# Tuning a nanobody against a HicB family antitoxin

The target is a type II toxin-antitoxin system HicB family antitoxin from Betaproteobacteria, or possibly one domain of it.

Target sequence: MVTFMAFVRRQADGSCTVEFPDLPGCVAVAAHPEHAGALAGDELARYLAALTQFGEPIPKPSSNAQLAHDPRRGNAELVAFGIDPRLLGLAHALTYHTL

Starting nanobody, numbered sequentially along the chain: QVQLQESGGGLVQAGGSLRLSCAASGGIFSTGSMAWFRQAPGKAREFAAGISLRFGRTDYEDSVKGRFTISRDNAKNTMYLQMNSLKPEDTAVYYCAASKSAFVDALKDGRDYIYWGKGTQVTVSS

In silico complex, binder last:
Amino acid sequence: MVTFMAFVRRQADGSCTVEFPDLPGCVAVAAHPEHAGALAGDELARYLAALTQFGEPIPKPSSNAQLAHDPRRGNAELVAFGIDPRLLGLAHALTYHTL
Amino acid sequence: QVQLQESGGGLVQAGGSLRLSCAASGGIFSTGSMAWFRQAPGKAREFAAGISLRFGRTDYEDSVKGRFTISRDNAKNTMYLQMNSLKPEDTAVYYCAASKSAFVDALKDGRDYIYWGKGTQVTVSS
Repeated sequence: MVTFMAFVRRQADGSCTVEFPDLPGCVAVAAHPEHAGALAGDELARYLAALTQFGEPIPKPSSNAQLAHDPRRGNAELVAFGIDPRLLGLAHALTYHTL
Repeated sequence: QVQLQESGGGLVQAGGSLRLSCAASGGIFSTGSMAWFRQAPGKAREFAAGISLRFGRTDYEDSVKGRFTISRDNAKNTMYLQMNSLKPEDTAVYYCAASKSAFVDALKDGRDYIYWGKGTQVTVSS
């Protein structure tokens, strides 16, 4: 199980954005916040599979402590997303945990 | 705030070439995605070309493949569409679109793009 922290933000229009600070360009937008976890998990899995496909290493995830004071966080909630590394490239299984 | 400004449209004879530009401001496009969509008179807007800036992956609508080339100048924060061997059916308003997401497998879906330019007219005479 590999865990990446995400910044989760509620927007003024009611939508929810999920951005992974360790994975530049790994971003999901959910029109309804209840879908944010599933959409972000799917995006995480596809992004990690793309890193493998393009021969890039999977970066070492930042800890909660490292990101808690990251200037990019602002008022975002920190949420943990876990993925089984044996399923990379399949984009079918994702587990996440709240802090 | 991401803002997109298209330029380079105009009138050209069939067989000619044009290069469209899309300047992005306030954006984070080094890791996102950008695309060109086009809308011909009386038709739905359709995907023409896209690029995942994070991965450098490109994709093209079948009818433009081999004739159009999408590219990016990172220093100028500008995306280009080089259009060669233009045909009358290429006549359309061309829109620049962008997202912060790298779009690892969904470049062609216009619903995935959040930021849009106002469009530039391309007219190809026979």

All structures and effects described here are computed rather than measured, and real binding may differ.

## The edge of CDR2

R57N is expected to improve binding. The nanobody's R57 has no steady partner, whereas N57 rests against the target's F54. A short, neutral side chain may settle beside that ring more easily than a long, charged one. This mutant becomes the template, the best design so far and the base for further swaps.

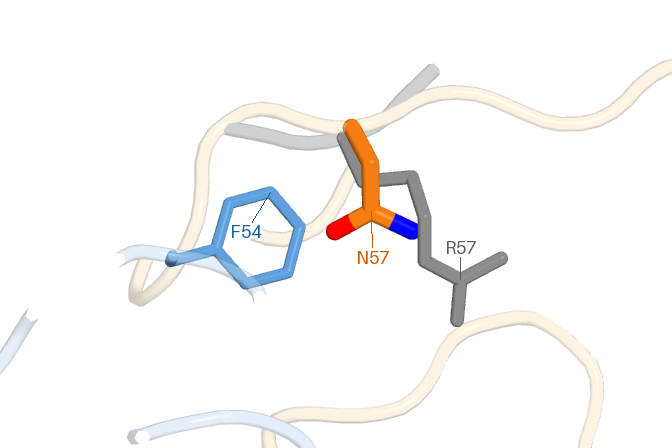
R57N beside the target's F54, with the old side chain in gray, the new one in orange and target residues in blue. Throughout, dashed lines are the polar contacts of just the one model drawn; some don't hold up in repeat predictions, and the text doesn't count them.

## The two loops and the target's helix

Modeled next is K100T with F103D, and the pair appears to impair binding severely. In the template's CDR3, K100 forms a salt bridge with the target's E19, and F103 lies against helix residues E43, R46, Y47 and A50. The mutant has no reliable docked position. Threonine cannot keep the salt bridge, and aspartate puts an acid near E43, so either could be responsible.

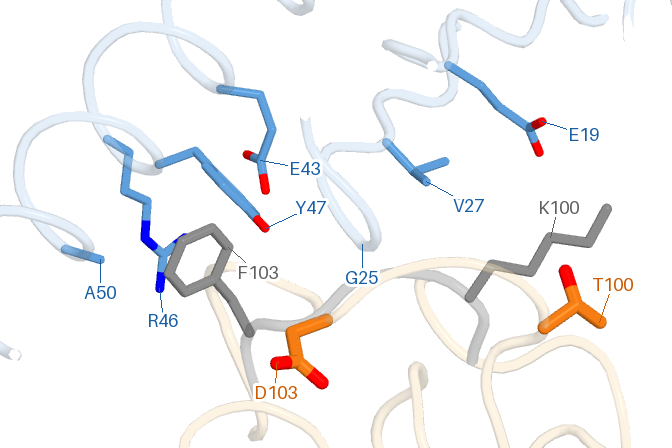
F103D and K100T, laid onto the template's pose, near target residues E19, E43, R46 and Y47.

Following F55L and D105S, the nanobody is predicted to bind far less tightly, with no dependable placement. Its F55, in CDR2, covers a hydrophobic patch formed by the target's Y47, A50, L51 and F54, which leucine may fill less well. Its D105 pairs with the target's R46 in the starting design but has no steady contact in the template. That makes F55L the likelier cause, though neither swap is tested alone.

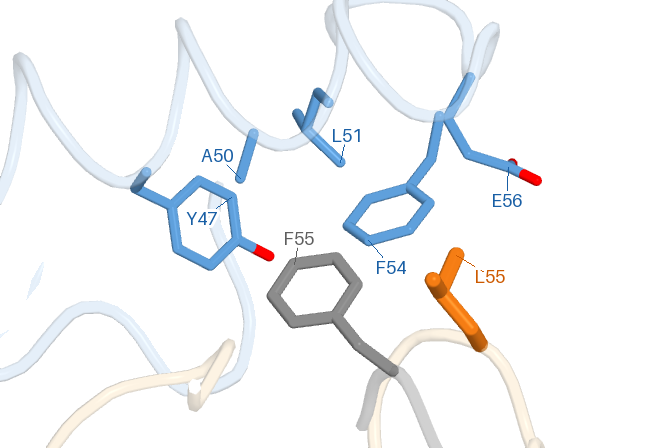
F55L against the target's Y47, A50, L51 and F54.

Basically, R54N with F103V pushes predicted binding sharply downward. The nanobody's R54 hydrogen-bonds to the target's Y47 and forms a salt bridge with E56. N54 keeps the bond to Y47 and adds one to the target's P24 backbone, but the salt bridge is gone. In CDR3, V103 still touches target residues R46 and Y47 while losing E43 and A50. The new bond apparently cannot offset these losses.

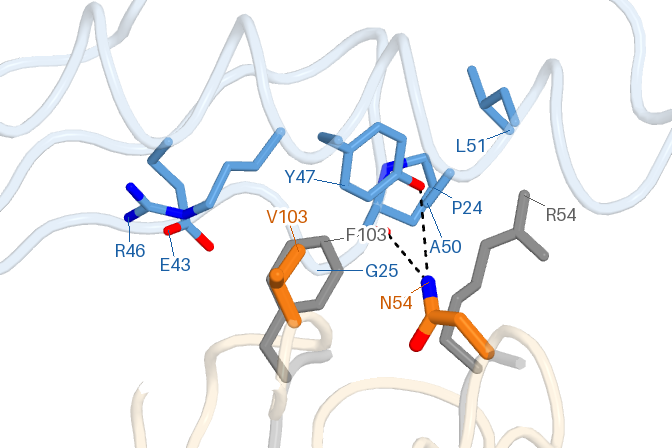
F103V and R54N among target residues P24, E43, R46, Y47 and A50.

## The tip of CDR3

For the S101L and F103Y mutant, computed affinity declines steeply, and the complex has no well-defined arrangement. The template's S101 only grazes the target's G25, V27 and E43. Leucine adds greasy bulk near that acid, while tyrosine adds a hydroxyl to the ring lying on the helix. Either might disturb the fit.

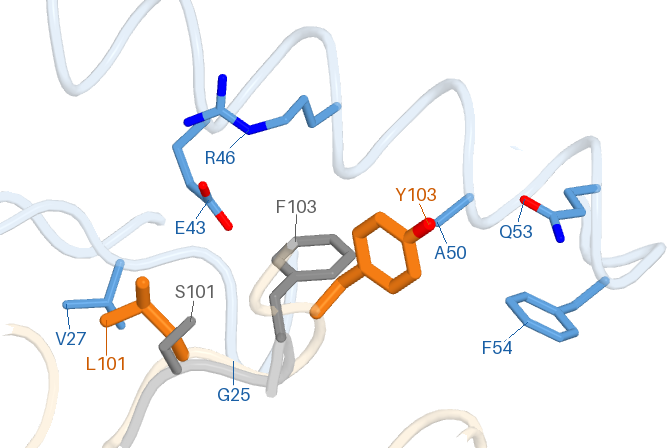
F103Y and S101L near the target's G25, V27, E43, R46 and A50.

S101G with A102I is expected to weaken binding greatly, leaving the nanobody's position uncertain. Its A102 sits against the target's G25, and their backbones share a hydrogen bond. Such a close approach may leave no room for isoleucine, while glycine next door could loosen the loop.

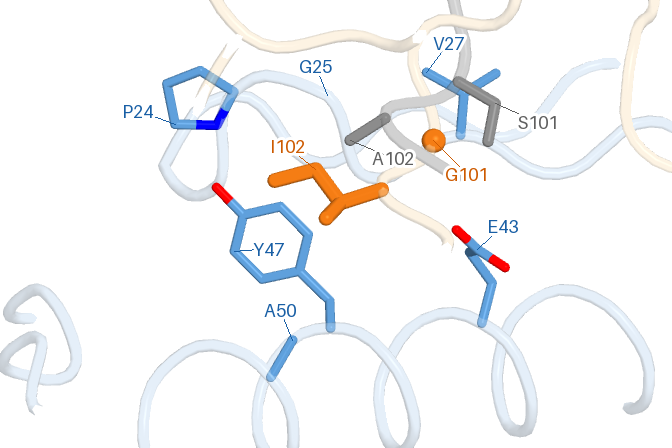
A102I and S101G near the target's P24, G25, V27 and Y47.

The model takes on S101V with F103P, and binding appears badly impaired, with no credible docking. Valine removes the hydroxyl beside the target's V27 and E43. Proline gives up the aromatic surface against the helix and also restricts the backbone, which could reshape the loop.

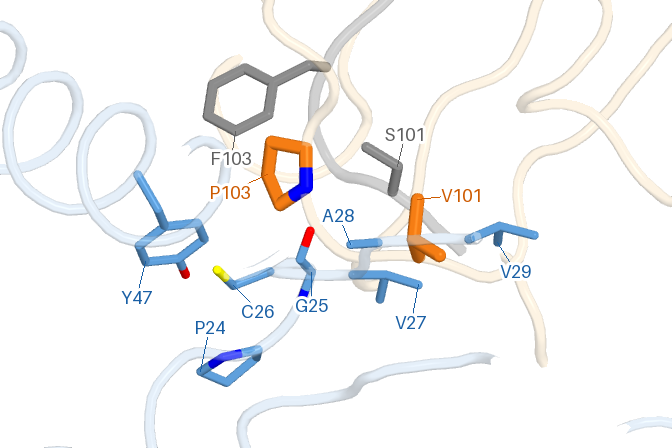
F103P and S101V, laid onto the template's pose, near the target's G25, V27 and Y47.

## The surface around the target's P24, G25 and Y47

With R54N and S101I, the nanobody is predicted to hold the target much less tightly, and no convincing complex forms. Asparagine again removes the charge that pairs with the target's E56, while isoleucine replaces a lightly touching serine with a branched hydrophobe. Both mutants containing R54N fare badly, but each carries a second swap.

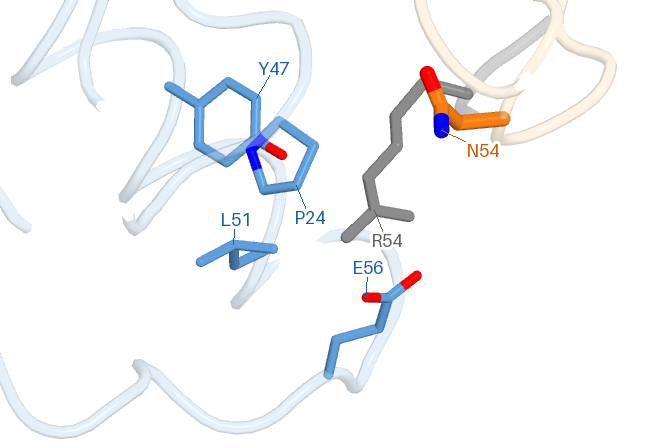
R54N, laid onto the template's pose, with the target's P24, Y47, L51 and E56.

In short, N57I with A102V drives modeled binding far down and leaves the placement unresolved. The template's N57 leans on the target's F54, and its A102 on G25. Isoleucine should be chemically comfortable beside a ring, so valine crowding the backbone bond to G25 is a plausible cause, though an unproven one.

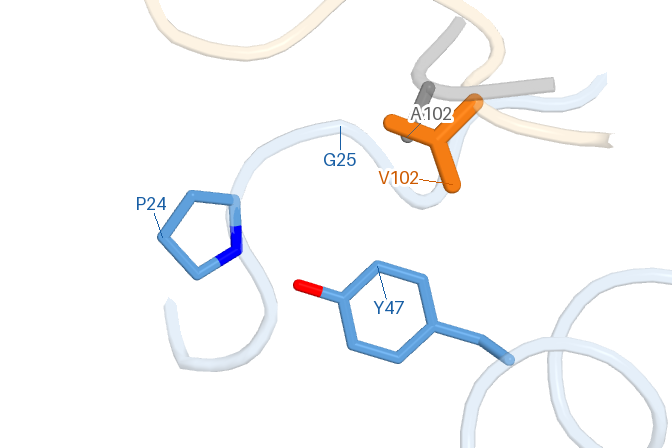
A102V beside the target's P24, G25 and Y47.

For R54H, predicted affinity falls steeply. H54 hydrogen-bonds to both of arginine's target partners, Y47 and E56, but the link to E56 is no longer a salt bridge. Because this swap comes alone, it is good evidence that keeping the same partners is not enough. The site seems to need arginine's charge, its reach, or both.

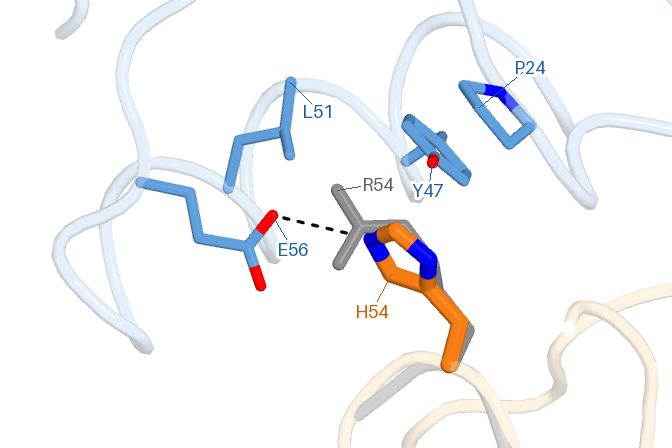
R54H with the target's P24, Y47, L51 and E56.

R54W with F55I is expected to weaken binding drastically, and the nanobody finds no clear seat. Tryptophan cannot form a salt bridge with the target's E56, and isoleucine offers no flat ring to the patch around Y47 and L51. Staying hydrophobic at nanobody position 55 does not save this combination.

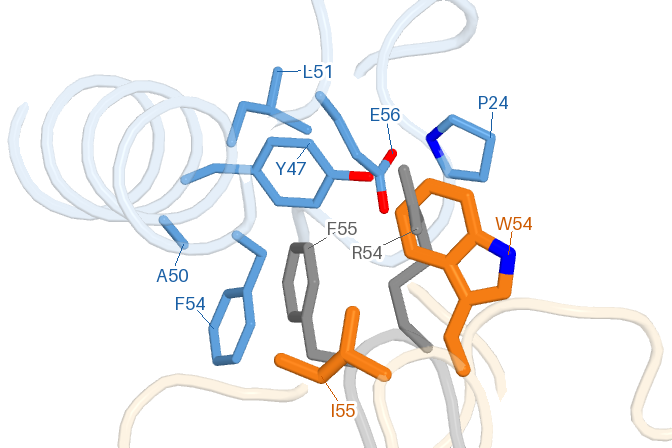
R54W and F55I, laid onto the template's pose, near the target's Y47, L51, F54 and E56.

Modeled here is R54F with F103S, which appears to damage binding heavily and yields no trustworthy complex. Phenylalanine can make neither of arginine's polar links to the target's Y47 and E56, and serine strips most of the CDR3 side chain that lies on the helix. Both loops probably lose their grip.

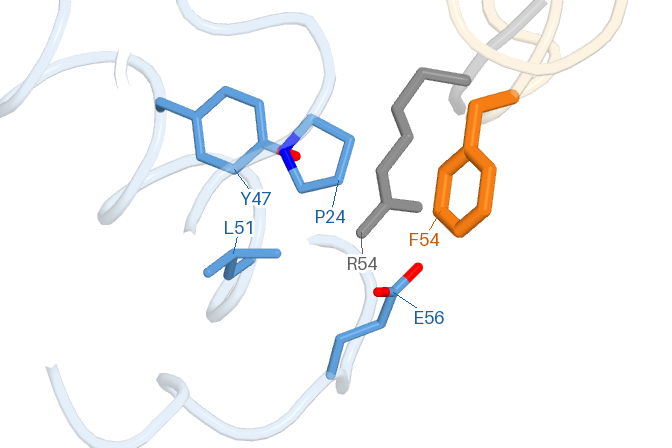
R54F, laid onto the template's pose, near the target's P24, Y47, L51 and E56.

After F55N and N57W, the nanobody is predicted to bind far more loosely, with no settled orientation. Asparagine puts a polar amide on the target's hydrophobic patch. Tryptophan supplies a ring where N57 meets the target's F54, but it either fails to compensate or adds crowding of its own.

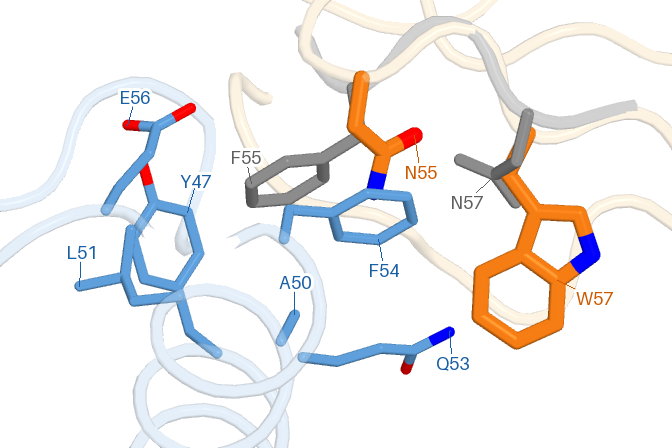
F55N and N57W, laid onto the template's pose, near the target's Y47, A50, L51 and F54.

Put simply, A102L with F103I sends computed binding well downward, and the docking becomes unreliable. Leucine enlarges the residue pressed against the target's G25, while isoleucine puts a branch close to the backbone where F103 meets the helix. Every larger residue tried at nanobody position 102 accompanies a large drop, though always with another swap.

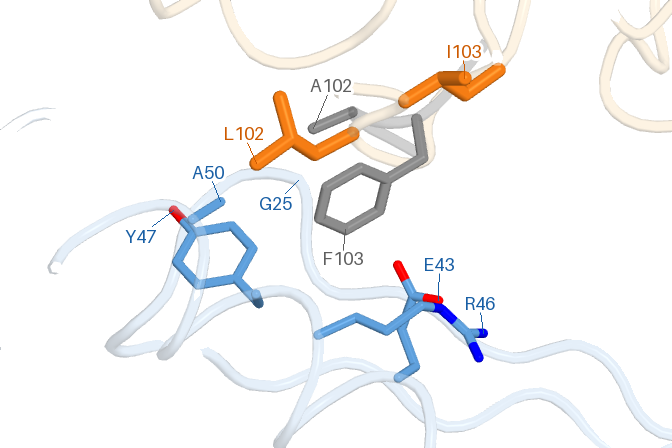
A102L and F103I near the target's G25, E43, R46 and Y47.

## The far end of CDR3

For D112E, predicted affinity holds about steady. Neither acid makes a lasting target contact from this position. Elsewhere, the nanobody's S101 gains a hydrogen bond to the target's V27 backbone and its V104 meets the target's F54, while F103 loses E43, R46 and Y47. These shifts may cancel out, and the template stays as it is.

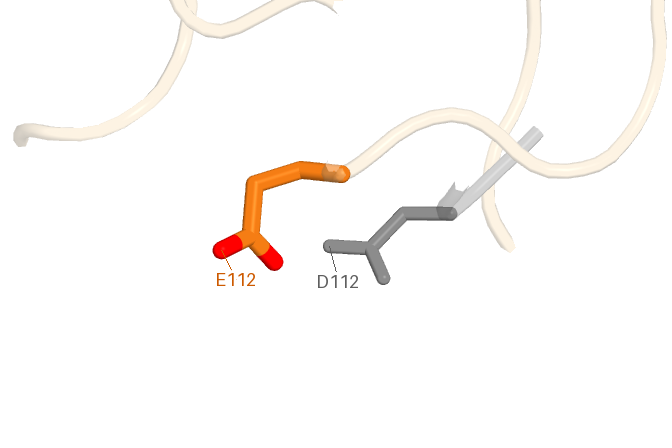
D112E, with no target residue close enough to be drawn.

D112E with Y113N is expected to improve binding greatly. E112 now lies against the target's strand at V27 and A28 and hydrogen-bonds to the backbone of V29. Since D112E alone is neutral, Y113N makes the difference in this pairing, although neither Y113 nor N113 steadily touches the target. Removing the bulky ring may let the loop bring the longer acid within reach, but Y113N is never tested alone. Both swaps join R57N in the template.

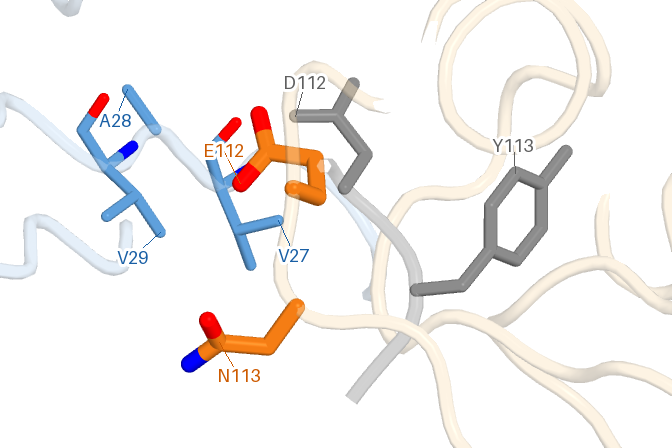
D112E and Y113N with the target's V27, A28 and V29.

## Where the loops meet the helix and strand

When R54W and S101V are modeled on this template, binding appears greatly impaired, and no position on the target stands out. The nanobody loses the arginine that ties it to the target's Y47 and E56, and valine replaces the serine brushing G25 and V27. The added strand contact is apparently not enough to carry these swaps.

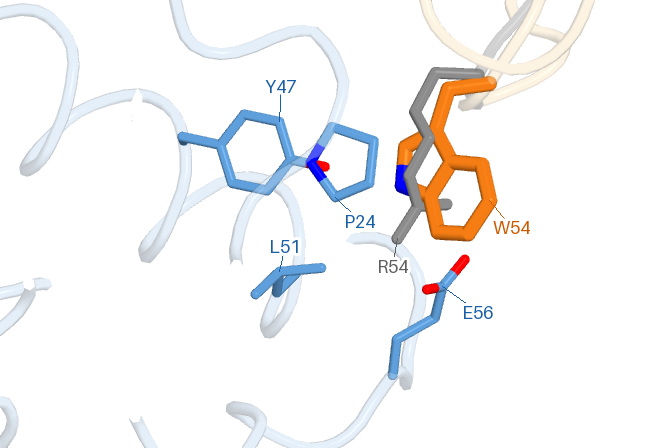
R54W, laid onto the template's pose, beside the target's P24, Y47, L51 and E56.

Following S101N and F103L, the nanobody is predicted to bind more tightly. Where serine barely reaches the target, N101 rests on V27 and hydrogen-bonds to both its backbone and E43, a job well suited to an amide. L103 keeps the target's R46 but gives up phenylalanine's contacts with Y47 and A50, and the nanobody's R111 now leans on R46 too. The new polar links may drive the gain, though the swaps are not separated. Both enter the template.

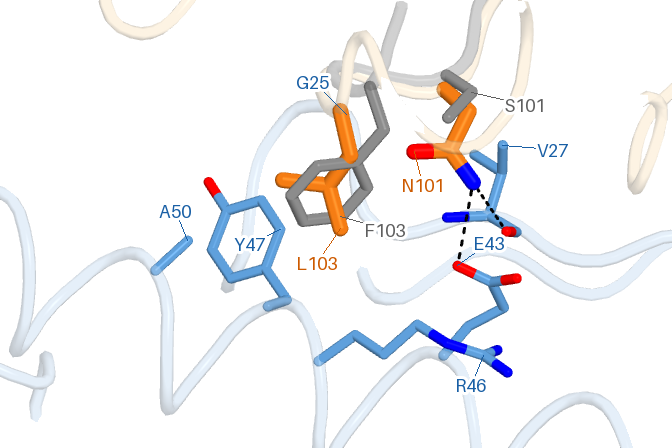
F103L and S101N among the target's V27, E43, R46, Y47 and A50.

Basically, F55V with R111T pushes modeled binding steeply down, with no reliable complex. Valine is probably too small to span the target's Y47, A50, L51, F54 and E56 as F55 does. Threonine removes R111's like charge near the target's R46, but also sacrifices its salt bridge with E43. The template is unchanged.

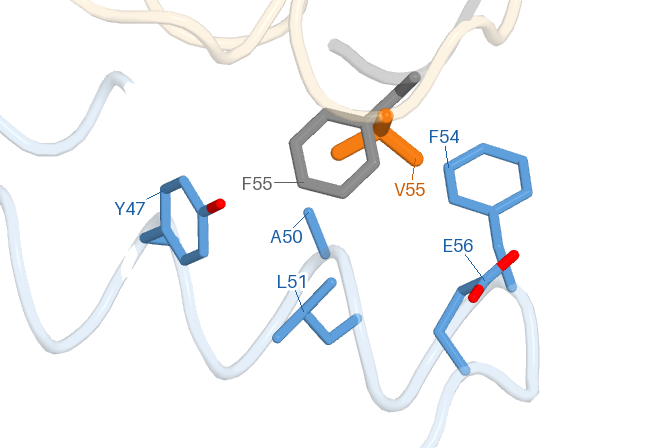
F55V facing the target's Y47, A50, L51, F54 and E56.

## What this target wants from a binder

The best design carries R57N, S101N, F103L, D112E and Y113N. It is predicted to bind far better than the starting nanobody, with a confidently modeled interface.

Final sequence: QVQLQESGGGLVQAGGSLRLSCAASGGIFSTGSMAWFRQAPGKAREFAAGISLRFGNTDYEDSVKGRFTISRDNAKNTMYLQMNSLKPEDTAVYYCAASKNALVDALKDGRENIYWGKGTQVTVSS

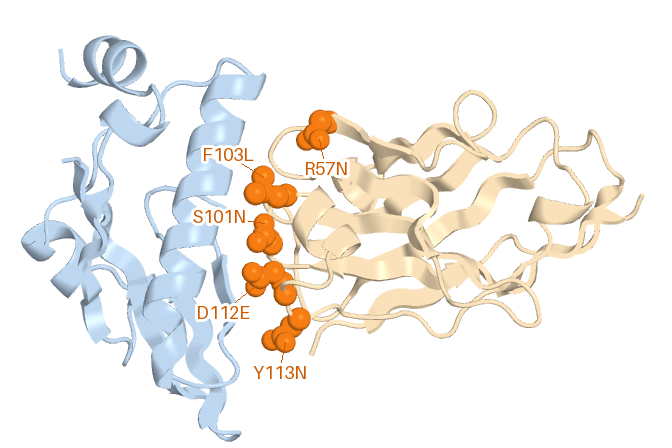
The final complex, with the target in pale blue, the nanobody in pale orange and side chains that differ from the start as orange spheres.

In CDR2, the predictions favor arginine at position 54 to engage the target's Y47 and E56, and phenylalanine at 55 to cover the hydrophobic patch on the helix. Asparagine suits position 57, beside the target's F54. In CDR1, the unchanged T31 rests on the target's P24.

In CDR3, they favor asparagine at 101 to bridge the target's V27 backbone and E43, and a small alanine at 102 against G25. Position 103 needs no ring, since leucine serves alongside N101, though the other replacements all come in poorly faring pairs. R111 supplies a positive charge for the target's E43. E112, paired with N113, reaches the strand and lies on the target's V27 and V29 in the final design.

The predictions argue most directly against replacing the nanobody's R54, where even histidine's hydrogen bonds fall short. On evidence from paired swaps only, they also disfavor losing the ring at 55, putting hydrophobic side chains at 101, enlarging 102, and removing the positive charges at 100 and 111.